# Editing a minibinder against isopentenyl-diphosphate Delta-isomerase

Target, isopentenyl-diphosphate Delta-isomerase: MNQMIEELLILVNQQDTPIGTMPKLLAHQRGCLHRAFSIFIFNHKNELLIQQRALHKYHSAGQWANSCCSHPRPQEETHDAALRRLNDELGFSTELKHVGEFIYKADVYGGLIEHEYDHLFVGYYDALVIPNPDEVSAIRWVSLDVLDKEIRIHPEKFTPWFKKIWEKYPLLNFYS

Starting binder: MSPKLFILRFLARAALQISEVTLRFNGKEFEMSDDKESKEEFVKEFEEAIKEEEEREKKEKEKQ

A model of the two together, with the target as the first chain:
């Protein structure tokens, strides 16, 4: 039986202080601010590891996204959660450096509200990646220039927020 | 492009799709709300931060 049973999220205030827990779906229905993390894995060529979501996923099935995004469990430290999910989804472990936070509230598909205190981690890995097929159907290493080109040419292959980033704000273009 | 610059540019683009954002990265804090003036200020601040980081990385490379 698949896990439709409740994953609990850590509710936080604007200072990342825990104030309770809530089932994942309910937190997104009410737009409650909850702790999350995003991982960016690079190789020595400074290419980003991106993942393709497994085809059986309800939302964004088969679409490409960054290396790993998820949520800590109740009372789990965010760095530990990041290491756990990286291993669960992508099959490896590496040192993760906390580099910042991204706090946002956005309306998303299905009338849900994503309201996250998102902790940002960077890591490096140069060996073979063997992803967990229950979570990830494929991986790629991609430079920013290639990623930008592919999103512009094949926007349907990327999650909606990846696509919208590249379409609307040319002043953030790639002057290098 | 360095990972730091990549992440900075990626997150700036994501923020512009969202009505309310606080981003803390590379020792800087950026805030944006869903109005034209706030978005224009965010873009200006972010372009300045990108240029600063590019200059810093150039100087670090020259010292090697």
């Amino acid at each position: 039986m698949n896990q439709m049973i409740e994953e609990l999220l850590i509710l936080v205030n604007q200072q990342d202080t825990p104030i309770g827990t809530m089932p994942k779906l309910l937190a997104h229905q009410r737009g409650c601010l909850h702790r999350a993390f995003s991982i960016f894995i690079f190789n020595h060529k400074n290419e980003l590891l991106i993942q393709q979501r497994a085809l059986h996923k309800y939302h964004s099935a088969g679409q490409w996204a960054n290396s790993c995004c998820s949520h800590p469990r109740p009372q789990e430290e965010t760095h530990d959660a990041a290491l756990r999910r990286l291993n669960d989804e992508l099959g490896f472990s590496t040192e993760l450096k906390h580099v910042g936070e991204f706090i946002y509230k956005a309306d998303v598909y299905g009338g849900l509200i994503e309201h996250e205190y998102d902790h940002l981690f960077v890591g490096y890995y140069d060996a073979l990646v063997i992803p967990n097929p229950d979570e990830v159907s494929a991986i790629r290493w991609v430079s920013l220039d290639v990623l930008d080109k592919e999103i512009r040419i094949h926007p349907e292959k990327f999650t909606p927020w990846f696509k919208k980033i590249w379409e609307k704000y040319p002043l953030l273009n790639f002057y290098s | 492009m360095s990972p730091k610059l990549f992440i900075l540019r990626f997150l700036a683009r994501a923020a512009l799709q969202i009505s309310e954002v606080t981003l803390r990265f590379n020792g800087k804090e950026f805030e944006m709300s869903d109005d034209k003036e706030s978005k224009e200020e965010f873009v200006k601040e972010f372009e300045e931060a990108i240029k600063e980081e590019e200059e810093r990385e150039k100087k670090e490379k020259e010292k090697q």

All structures and outcomes below are computed predictions, plausible but never checked by measurement.

## 1. Mutant L5I

With L5I, the binder was predicted to bind more avidly than the starting design. Neither side chain at this helix 1 position kept steady contact with the target, so the benefit was probably indirect. Nearby, binder R9 reached target Y175, and binder R13 and L16 reached target L171. This mutant became the baseline.

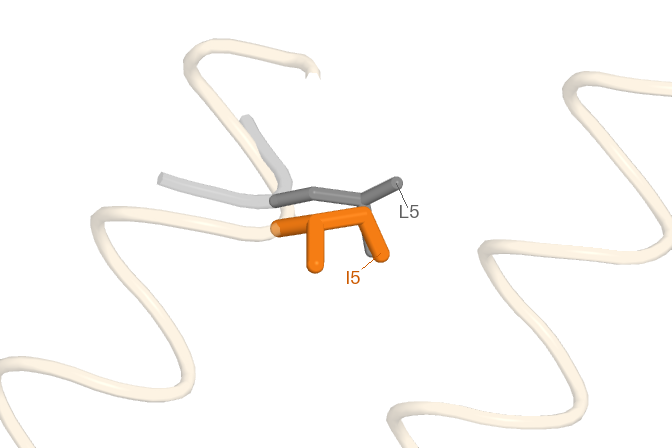
L5I, with no target residue near enough to draw; close-ups show old side chains in gray, new ones in orange and target residues in blue. These views use one predicted model apiece and draw its polar contacts as dashes; the discussion ignores those that don't recur across predictions.

## 2. Mutant I18A

In the I18A mutant, predicted recognition of the target was far better. In the loop after helix 1, isoleucine had rested against target Y104, A106 and W161; alanine touched only Y104. Binder S19, however, gained backbone hydrogen bonding with target K105, suggesting that less bulk let strand 1 settle against the target's strand. The edit joined the baseline.

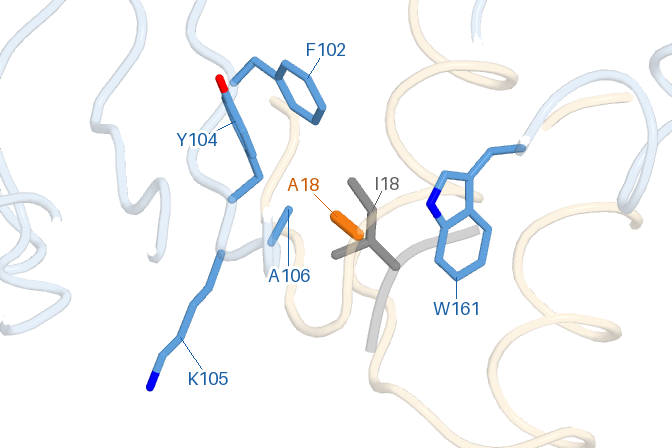
I18A beside target Y104, K105, A106 and W161.

## 3. Mutant L11M

The computed consequence of L11M for complex formation was a large loss. From helix 1, methionine met target F102 and L120 just as leucine had, while binder A18 lost target Y104 and binder F25 lost target V99. The longer, unbranched chain may have fitted this hydrophobic patch less well. Leucine stayed.

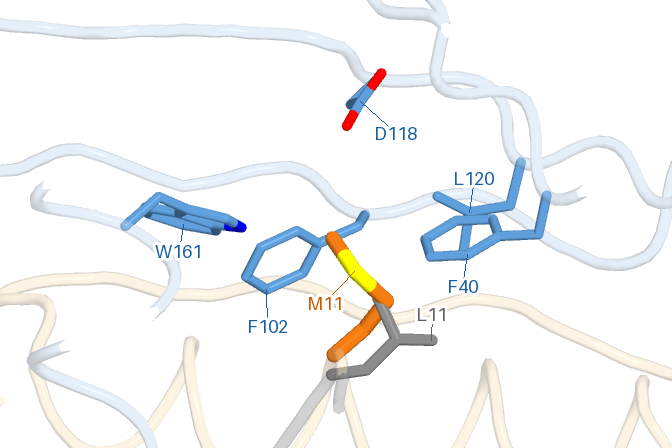
L11M with target F40, F102 and L120.

## 4. Mutant R9I

Mutant R9I was predicted to be affinity-preserving. This helix 1 arginine had no steady target partner in the baseline, and isoleucine only grazed target L144 and L171, so little seemed to be given up or gained. The edit was not kept.

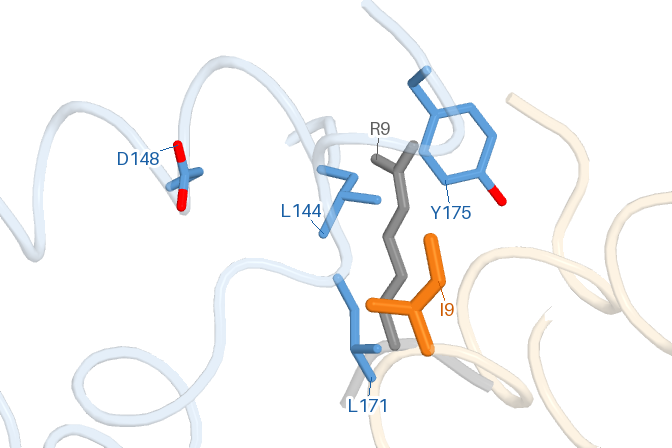
R9I near target L144, D148, L171 and Y175.

## 5. Mutant A14R

With A14R, the binder was expected to hold the target more tightly. Alanine in helix 1 had touched only target F102. Arginine kept that contact, reached target F162, hydrogen-bonded to Y104 and formed a salt bridge with E114. Its long stem apparently suited the aromatic surface while delivering a charge to polar partners beyond. The edit joined the baseline.

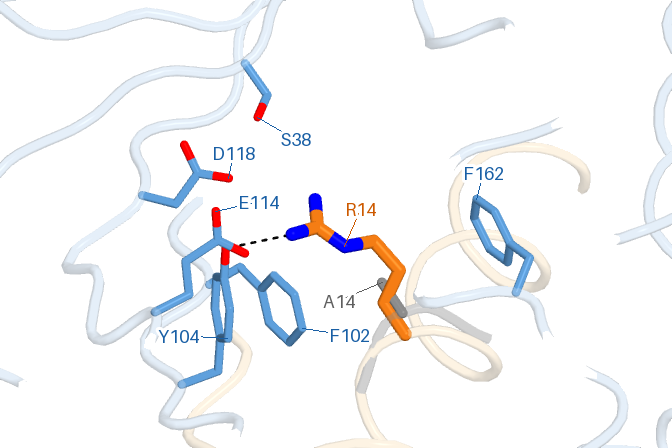
A14R among target F102, Y104, E114 and F162.

## 6. Mutant M1F

In the M1F mutant, modelled recognition was far poorer. The binder's N-terminal methionine had lain against target D148, with its backbone hydrogen-bonded to target N46 and D145. Phenylalanine lay against target L144 instead, perhaps drawing the terminus away from those polar partners. The baseline stood.

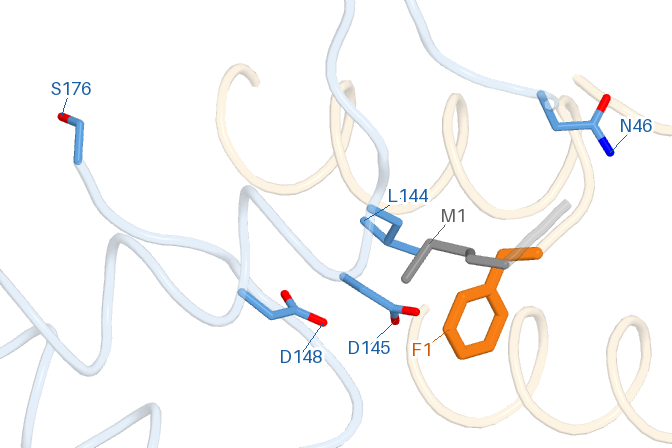
M1F with target N46, L144, D145 and D148.

## 7. Mutant R9L

For complex formation, R9L meant a predicted loss. In the baseline carrying A14R, binder R9 had a salt bridge to target D148 and a hydrogen bond to the backbone of target L172. Leucine offered only nonpolar contact with target F174. Those polar bonds were absent when R9I was tried, which may explain why arginine was dispensable then. R9 was retained.

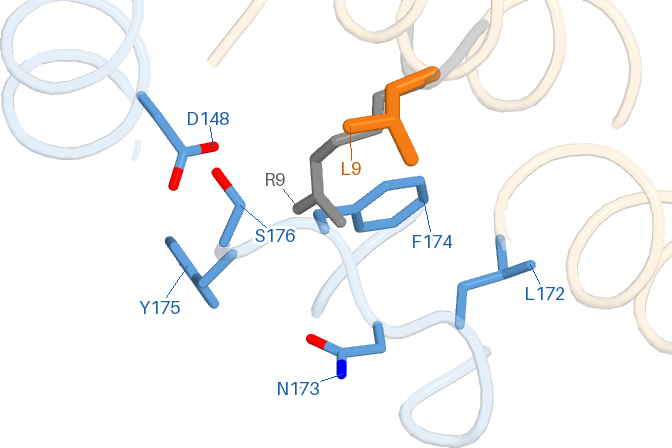
R9L beside target D148, L172 and F174.

## 8. Mutant L11N

Mutant L11N was computed to be strongly affinity-lowering. Asparagine still touched target F102, but a short polar amide was probably a poor substitute for leucine against an aromatic ring. Binder F6 and R9 also lost their packing against target D148. The edit was dropped.

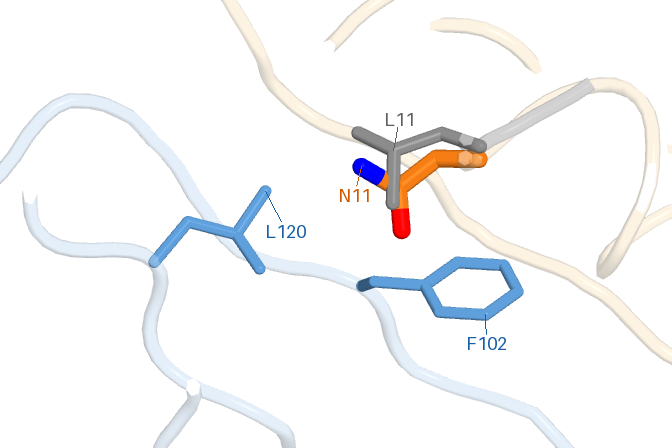
L11N with target F102 and L120.

## 9. Mutant R24N

With R24N, the binder was predicted to bind less avidly. Backbone pairing between this strand 1 position and target E101 survived, but the salt bridge to E101 and the hydrogen bond to target Y117 disappeared. Asparagine presumably lacked the charge and reach for them. The baseline was unchanged.

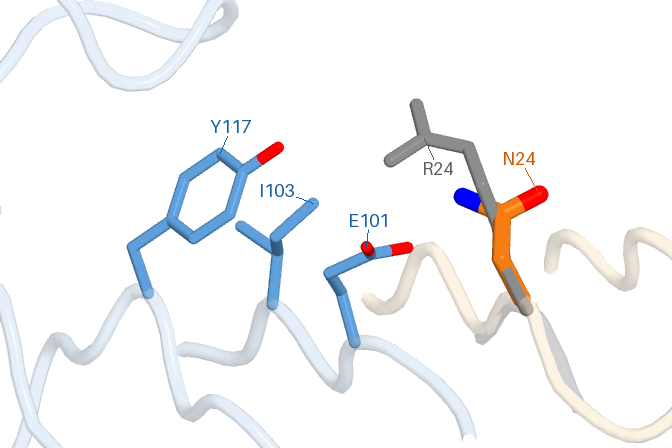
R24N near target E101, I103 and Y117.

## 10. Mutant L23W

In the L23W mutant, computed recognition was much poorer. Both side chains met target F102 from strand 1, but with tryptophan, binder P3 lost target L144 and binder F6 lost target D148. The bulky indole may have disturbed how helix 1 sat. Leucine was kept.

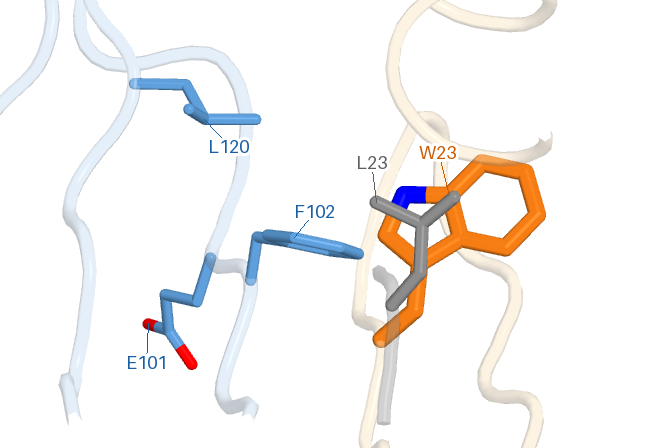
L23W beside target E101, F102 and L120.

## 11. Mutant F6Y

The modelled effect of F6Y on complex formation was a loss. The helix 1 ring stayed among target L48, L144 and L147, gave up D148, and added contact with F40 and a hydrogen bond to N66. Burying a hydroxyl in so hydrophobic a site may have cost more than that bond returned. The edit was set aside.

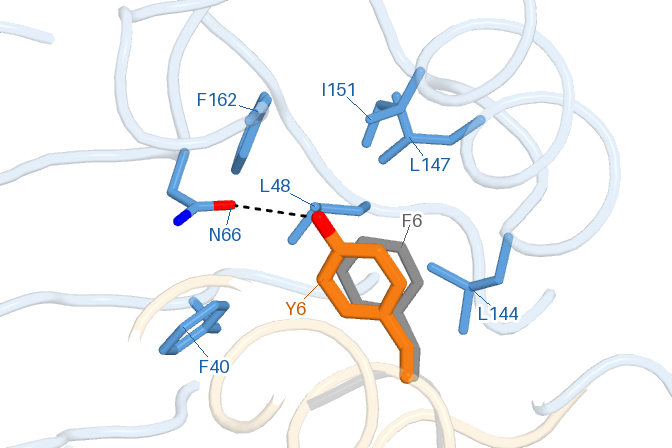
F6Y among target F40, L48, N66, L144 and L147.

## 12. Mutant V43Y

Mutant V43Y was predicted to lower affinity sharply. Valine on helix 2 had nestled against target Y169, whereas tyrosine found no lasting target contact, possibly because it was too large for the space. Binder A15 also lost target F102. Valine stayed.

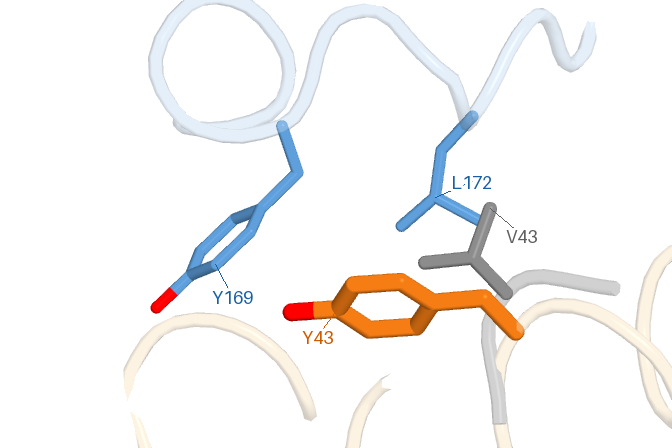
V43Y with target Y169 and L172.

## 13. Mutant L23V

With L23V, the binder was expected to bind about as before. Valine preserved the contact with target F102. Taken with L23W, this suggested that the strand position could accept a smaller aliphatic side chain more readily than a large ring. The baseline kept leucine.

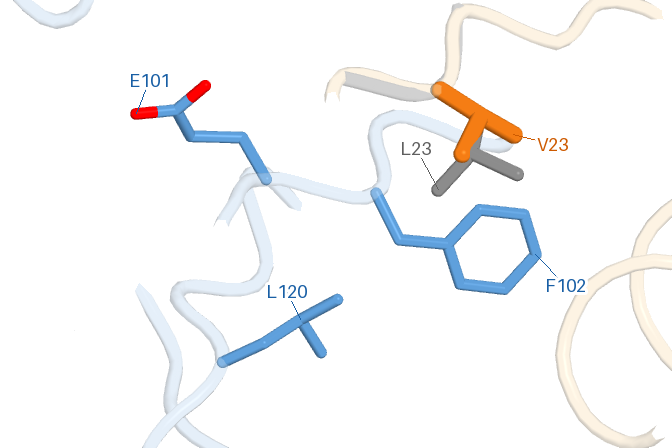
L23V beside target E101, F102 and L120.

## 14. Mutant T22S

In the T22S mutant, predicted recognition was far poorer. Serine kept both the backbone hydrogen bonding and the packing with target I103, so the local contacts did not explain the drop. Threonine's branched side chain generally favors strands and may have helped hold strand 1 in shape. It was retained.

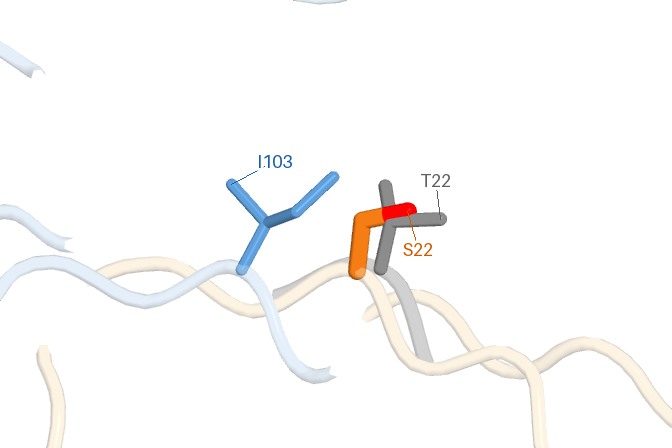
T22S next to target I103.

## 15. Mutant R13Y

R13Y brought a computed loss in complex formation. On helix 1, arginine had formed a salt bridge with target D148 and touched F162 and W166, though it sat near the like charge of target R152. Tyrosine contacted target I165, W166 and L172, which apparently did not make up for the salt bridge. The baseline stood.

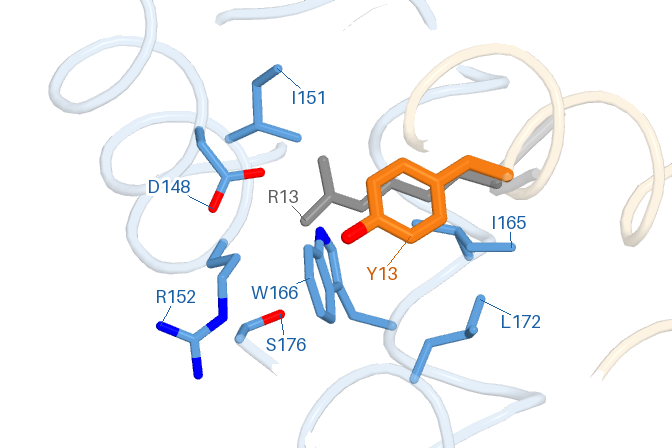
R13Y among target D148, R152, I165, W166 and L172.

## 16. Mutant Q17R

Mutant Q17R was modelled as affinity-lowering. At the end of helix 1, glutamine had hydrogen-bonded to the backbone of target W161 and F162. Arginine retained only the contact with target I165, suggesting that the amide's length and geometry mattered. The edit was dropped.

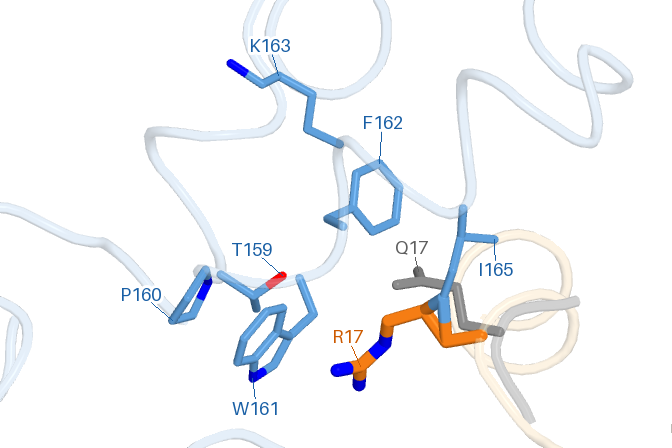
Q17R near target W161, F162 and I165.

## 17. Mutant F10Y

With F10Y, predicted binding was about the same. Either ring on helix 1 sat against target F40 and F162, and the hydroxyl added no hydrogen bond. This site seemed to accommodate it more easily than binder position 6 had. Phenylalanine stayed in the baseline.

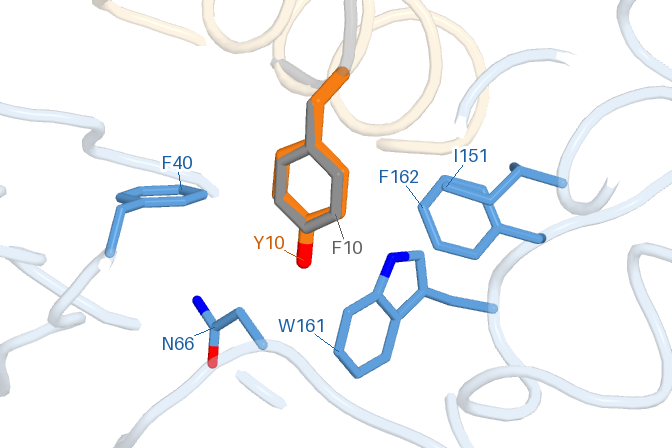
F10Y with target F40, N66 and F162.

## 18. Mutant L11E

In the L11E mutant, modelled recognition was far poorer. Glutamate lay against the hydrophobic target residues F102 and L120, close to the negative charge of target D118, and the binder shifted on the target. Charge burial and repulsion were both plausible causes. The edit was not kept.

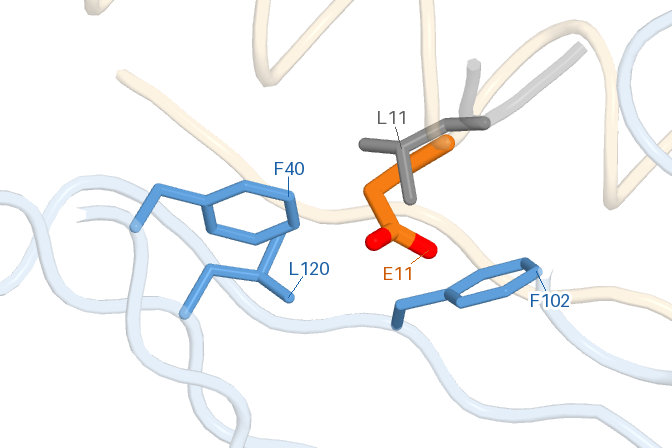
L11E beside target F40, F102 and L120.

## The resulting design and what the target wants

The best design carried L5I+I18A+A14R and was predicted to bind far better than the start.

Its sequence: MSPKIFILRFLARRALQASEVTLRFNGKEFEMSDDKESKEEFVKEFEEAIKEEEEREKKEKEKQ

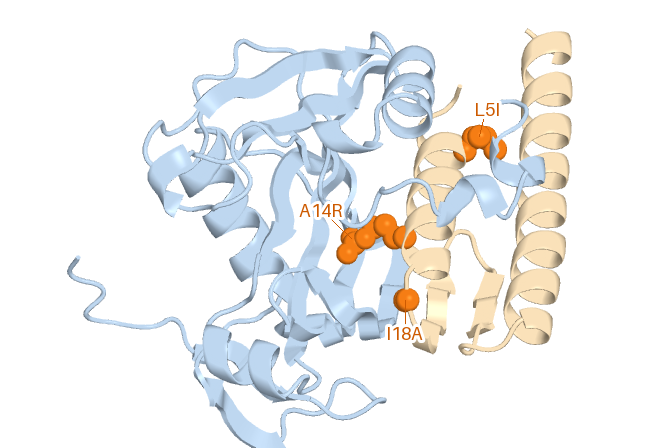
The whole final complex, with the target pale blue, the binder pale orange and the side chains of L5I+I18A+A14R as orange spheres.

The predictions favor a hydrophobic face on binder helix 1: phenylalanine at 6 among target L48, L144 and L147, phenylalanine or tyrosine at 10 against target F40 and F162, and leucine at 11 on target F102. Around that face they favor specific polar partners: arginines at 9 and 13 for target D148, arginine at 14 for target Y104 and E114, and glutamine at 17 for the target backbone at W161 and F162.

Binder strand 1 pairs with the target strand from E101 to K105. Here the predictions favor a small residue at 18 in the preceding loop, threonine at 22, leucine or valine at 23, and arginine at 24 for target E101 and Y117. Elsewhere in the binder they favor methionine at 1, isoleucine at 5 and valine at 43.

They argue against large aromatics at binder positions 1, 23 and 43, a ring hydroxyl at 6, polar or acidic side chains at 11, and replacing arginines engaged in salt bridges. Even conservative edits call for care, since L11M and T22S kept their local contacts yet were predicted to weaken binding greatly.